User: The target is translation initiation factor 1A. How does the starting minibinder sit on it?

Target: MPEEEPIRVRLPEGKQVLGIVEELLGASRFRVSCKDGHTRICRIPGKFRKRANISVGDIVLVEPWDVESEEKGDILWIYTKTHANWLRQKGYI

Starting design: ESIYEEIRAAMEENGMLPDNGYSAPRSPVIARFYRRGLYTADEIVDIMDEIYDAVDAAEEAAEEANQ

Structure prediction before any mutation:
């Protein structure tokens, strides 16, 4: 229910899923436990991958690839702790 | 033309270059070249990352040349 000041949190669209970073694998690759039950090796596309600060336990937005979709995906967004807490409170993760 | 040039052209066609921070997914480009059966998905993505890096380097060099 939106009220005085709703938090604007990016939500999954289409095939996107939320996930929790389980392990940093190096070379901008990450093992992510996704809400759909699959664990994926994910990459960060574009120049964002050089500036991203991802830690184990972070909540991320994942878009599975069209191929190998149960094993591979792209990290499209990294939630702040505040937005991650909101997601948990609302039951999205 | 080389696979690198083909992938770069496809990335430009899909609005992925220059990388301007919007979340256009790259997955359709991965699938397009994967279906040729000559490259793994990881190899295609490695090439896409090289292309991103080359575009970044060219932009940075152009900015420094303008001082």
């Amino acid at each position: 229910m939106p009220e005085e000041e709703p938090i604007r949190v990016r939500l999954p669209e289409g095939k996107q899923v939320l996930g929790i970073v389980e392990e940093l694998l190096g070379a901008s690759r990450f093992r992510v436990s996704c809400k759909d039950g699959h664990t994926r090796i994910c990459r960060i596309p574009g120049k964002f991958r050089k500036r991203a600060n991802i830690s184990v336990g972070d909540i991320v937005l994942v878009e599975p690839w069209d191929v190998e979709s149960e094993e591979k995906g792209d990290i499209l967004w990294i939630y702040t702790k505040t937005h991650a807490n909101w997601l948990r409170q609302k039951g999205y993760i | 033309e080389s696979i690198y040039e083909e992938i770069r052209a496809a990335m430009e066609e899909n609005g992925m270059l220059p990388d301007n921070g919007y979340s256009a997914p790259r997955s359709p480009v991965i699938a397009r070249f994967y279906r040729r059966g000559l490259y793994t998905a990881d190899e295609i993505v490695d090439i896409m990352d090289e292309i991103y890096d080359a575009v970044d380097a060219a932009e940075e060099a152009a900015e420094e040349a303008n001082q």

Expert: The 67-residue binder uses mainly its second and third helices. Its Ser27, Ile30, Ala41 and Val45 gather around the target's Trp65, while acidic side chains along helix 3 pair with the target's Arg43, Lys47, Arg49, Lys50 and Lys72. All structures and outcomes here are computed predictions rather than experimental measurements.

User: What happens in the first trial, S23V+S27K+A41S+D49N?

Expert: It comes out ahead in the prediction and becomes the running best. On binder helix 2, Val23 trades serine's hydrogen bond to target Arg10 for packing against target Pro45, and Lys27 lies against target Trp65 while forming salt bridges with nearby Glu63 and Asp66. On helix 3, Ser41 adds hydrogen bonds to target Glu68 and Lys72, while Asn49 gives up salt bridges to target Arg43 and Arg49. This trial alone cannot divide the credit.

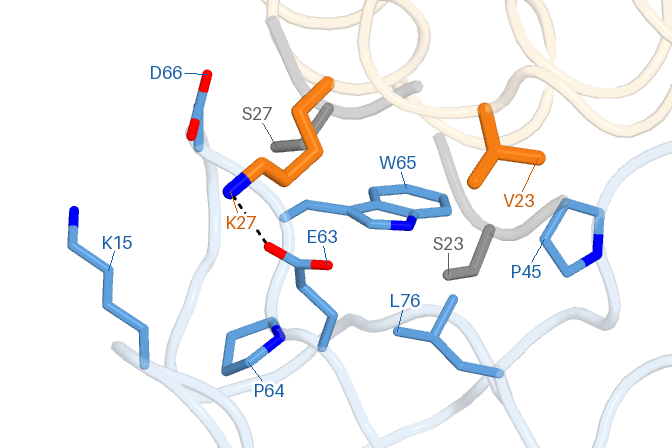
S27K and S23V near target Pro45, Glu63, Trp65 and Asp66, with old side chains gray, new ones orange and target residues blue. Here and below, any dashes link polar atoms that lie close in one sampled model; the description keeps to bonds found in a majority of the models.

User: How about K27M+D42M+D46E+D53Q?

Expert: The calculation strongly disfavors it, so the running best stands. The variant cannot be placed reliably on the target. Every replaced residue formed salt bridges, and only D46E preserves the charge, so lost charge pairing is a plausible cause.

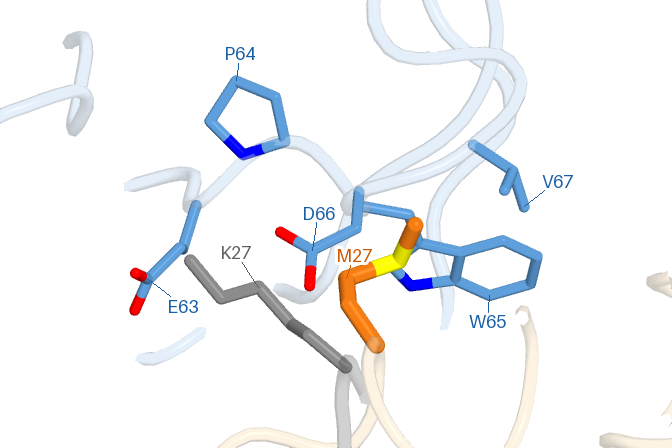
K27M, laid onto the earlier design's pose, near target Glu63, Trp65 and Asp66.

User: What does D19P+R26F+Y52L+D56E do?

Expert: It comes out behind in the prediction and is dropped. In a binder loop, Pro19 loses aspartate's hydrogen bond to the backbone of target Lys47. Binder Phe26 rests against target Arg43, Pro45 and Trp65 but lacks arginine's salt bridge to target Asp74. Binder position 52 shifts from target Gly46 to Arg49, and position 56 still only grazes target Lys47. Binder Asp46 also loses its bridge to target Arg43. No single swap can be blamed.

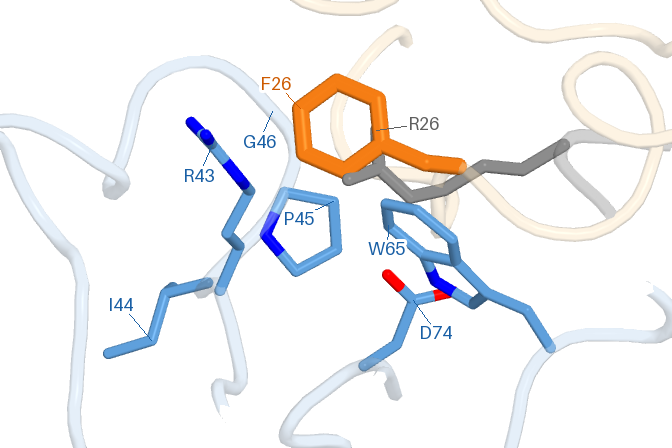
R26F among target Arg43, Pro45, Trp65 and Asp74.

User: And D56E alone?

Expert: This swap is predicted to be helpful and joins the running best. On binder helix 3, Asp56 only brushes target Lys47, and the longer, equally charged Glu56 finds no consistent partner. The contacts do not explain the gain.

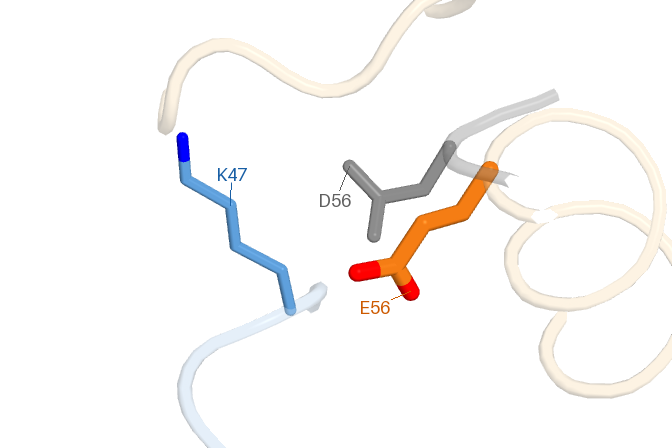
D56E beside target Lys47.

User: How does V45A fare?

Expert: It falls far behind in the prediction, so valine stays. On binder helix 3, either residue touches target Arg43 and Trp65, and binder Val23 even gains contact with target Leu76. Alanine's smaller side chain presumably fills the space beside the tryptophan less well.

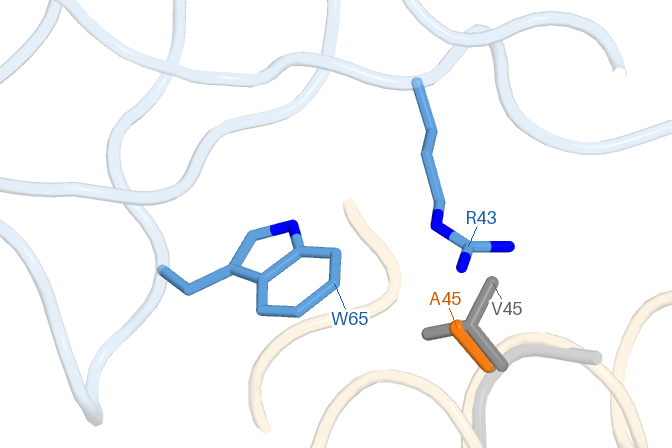
V45A next to target Arg43 and Trp65.

User: What about D46Q?

Expert: It is predicted to be very harmful and is discarded. Asp46, on binder helix 3, forms a salt bridge with target Arg43, whereas the glutamine variant has no dependable placement. A neutral amide probably cannot replace the negative charge facing that arginine.

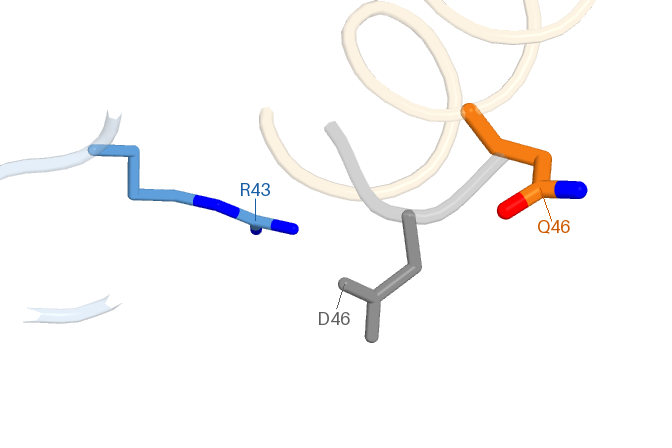
D46Q with target Arg43.

User: What comes of Y34L?

Expert: The swap is heavily disfavored by the calculation, and tyrosine remains. Tyr34, on binder helix 2, lies against the target's loop residues Val67 and Glu68. With leucine, the arrangement of the complex is uncertain. The ring's reach and broad face may be needed to cover this loop.

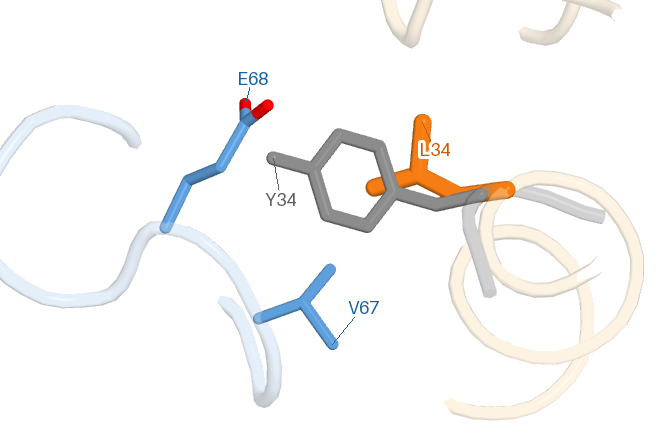
Y34L near target Val67 and Glu68.

User: And R35M?

Expert: It is predicted to be harmless, with essentially no change, so the running best keeps arginine. Arg35, on binder helix 2, leans on target Val67, while methionine only skims it. That suggests neither this contact nor the charge contributes much.

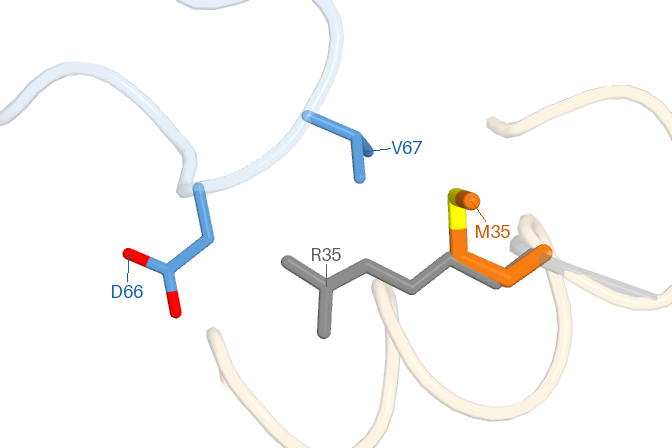
R35M beside target Asp66 and Val67.

User: What does R26Q do?

Expert: The prediction puts it behind, and it is set aside. On binder helix 2, Gln26 still touches target Pro45 and Asp74, but a hydrogen bond replaces the salt bridge to that aspartate. The earlier phenylalanine also lacks this bridge, consistent with a preference for positive charge here.

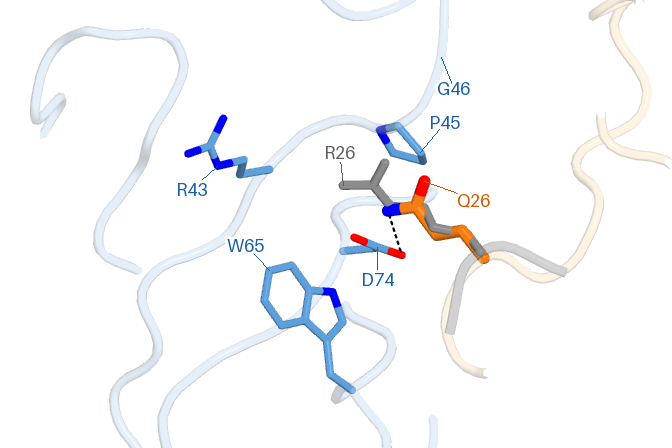
R26Q near target Pro45 and Asp74.

User: How about P28K?

Expert: The calculation favors it, and it is carried forward. Both proline and lysine make only glancing contact with target Asp66, but binder Val23 gains packing against target Glu63 and Leu76. The benefit may be indirect: proline restricts the backbone, and replacing it could let binder helix 2 settle differently.

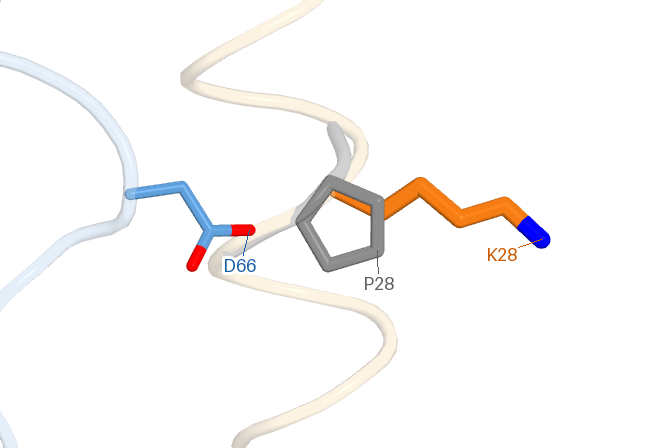
P28K beside target Asp66.

User: What happens with V45A on this running best?

Expert: Again it is predicted to be very harmful, and valine is retained. Binder Val45 sits against target Arg43 and Trp65, and this time the alanine variant yields no trustworthy pose. A large loss on both backgrounds strengthens the inference that this position needs valine's bulk.

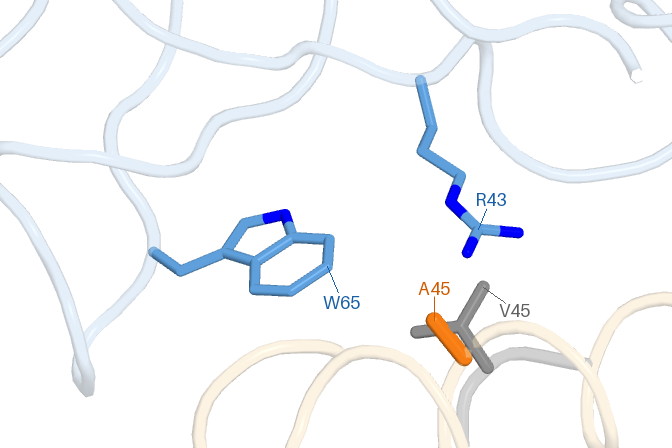
V45A, laid onto the earlier design's pose, with target Arg43 and Trp65.

User: And V23A?

Expert: It is disfavored by the calculation and left out. Val23, on binder helix 2, nestles against target Pro45, Glu63 and Leu76, while alanine hardly reaches Glu63 and Leu76, probably because it is too short. A salt bridge between binder Glu56 and target Lys50, present in the running best, also disappears.

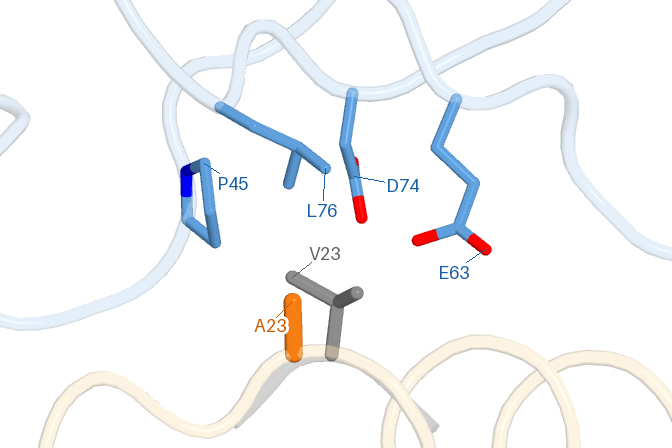
V23A among target Pro45, Glu63, Asp74 and Leu76.

User: How does S41A fare?

Expert: This return to the starting residue comes out behind in the prediction, so serine stays. On binder helix 3, alanine keeps the contact with target Trp65 but has no hydroxyl to hydrogen-bond with target Glu68 and Lys72. Binder Val23 and Arg35 lose packing too. The reversal supports a contribution from A41S itself, probably through that hydroxyl.

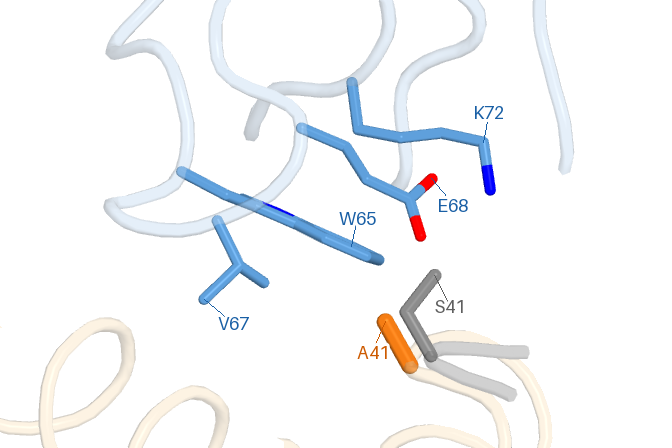
S41A near target Trp65, Glu68 and Lys72.

User: What about K27A?

Expert: The calculation strongly disfavors it, and lysine is kept. On binder helix 2, Ala27 touches only target Asp66, losing the salt bridges to target Glu63 and Asp66 and the contact with Trp65. Binder Val23 also parts from target Glu63. Lysine seems to serve two purposes, laying its hydrocarbon stem against the ring and offering its charged tip to the acids.

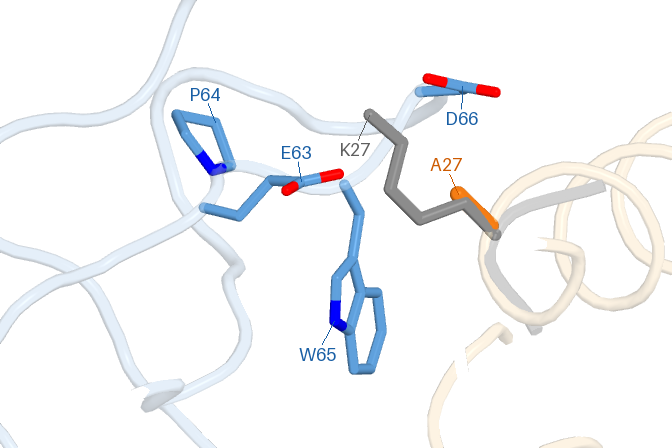
K27A with target Glu63, Trp65 and Asp66.

User: What comes of Y52D?

Expert: It is predicted to be helpful and enters the running best. On binder helix 3, Tyr52 rests on target Gly46, whereas Asp52 contacts target Arg49 and forms a salt bridge with it. Binder Val23 gains contact with target Asp74, and binder Asp19 loses its hydrogen bond to target Lys47. Charge pairing appears to suit this basic patch better than aromatic bulk.

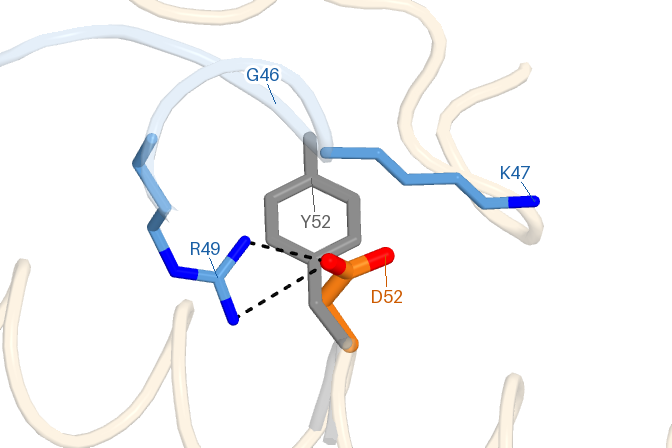
Y52D near target Gly46, Lys47 and Arg49.

User: And D53L?

Expert: This swap is predicted to be harmful and is not adopted. Asp53, on binder helix 3, forms salt bridges with target Arg49 and Lys50, while leucine merely grazes that arginine. Binder Asp19 gains a hydrogen bond to the backbone of target Gly46, apparently too little to offset the lost charge.

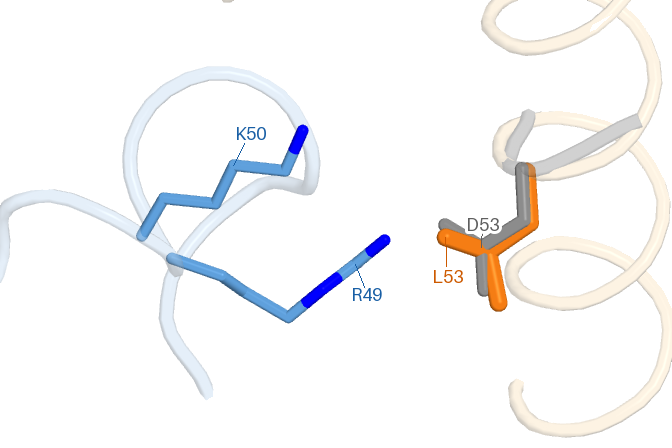
D53L beside target Arg49 and Lys50.

User: What does I30M do?

Expert: It comes out far behind in the prediction, so isoleucine remains. On binder helix 2, Met30 keeps the contact with target Trp65 and adds Val67, and binder Asp19 picks up target Lys47. However, binder Val23 and Arg26 lose packing against target Asp74. The longer, more flexible side chain may disturb how the helix sits, though the contacts do not clearly explain so large a loss.

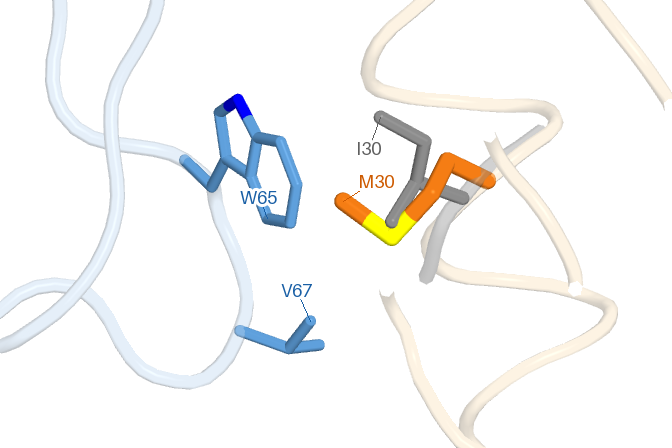
I30M next to target Trp65 and Val67.

User: Which design is best overall?

Expert: The one carrying S23V+S27K+P28K+A41S+D49N+Y52D+D56E. It comes out far ahead of the start in the prediction, and its interface is modelled with confidence.

Final design: ESIYEEIRAAMEENGMLPDNGYVAPRKKVIARFYRRGLYTSDEIVDIMNEIDDAVEAAEEAAEEANQ

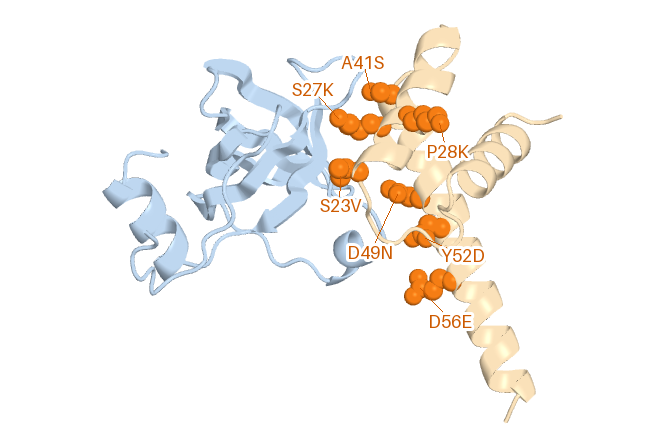
The whole final complex, with the target pale blue, the binder pale orange and side chains that differ from the start as orange spheres.

User: What does this target want from a binder?

Expert: The predictions favor close packing around target Trp65, bordered by matching charges. On the binder, that means branched, nonpolar Ile30 and Val45 against the tryptophan, Val23 by target Leu76, and aromatic Tyr34 over target Val67 and Glu68. Binder Ser41 supplies a small hydroxyl for target Glu68 and Lys72.

On binder helix 2, the predictions favor long, positive side chains: Arg26 for target Asp74, and Lys27 for target Glu63 and Asp66. On helix 3 they favor acids: Asp46 for target Arg43, and Asp52 and Asp53 for the target's Arg49 and Lys50 patch. Binder Asp42 fits this pattern but is never changed alone. Binder Lys28 and Glu56 are also favored, for less certain reasons, while position 35 tolerates methionine.

In the binder, the calculations argue against shrinking positions 23, 27 or 45 to alanine, removing the hydroxyl at 41, neutralizing 26, 46 or 53, or placing methionine at 30 or leucine at 34.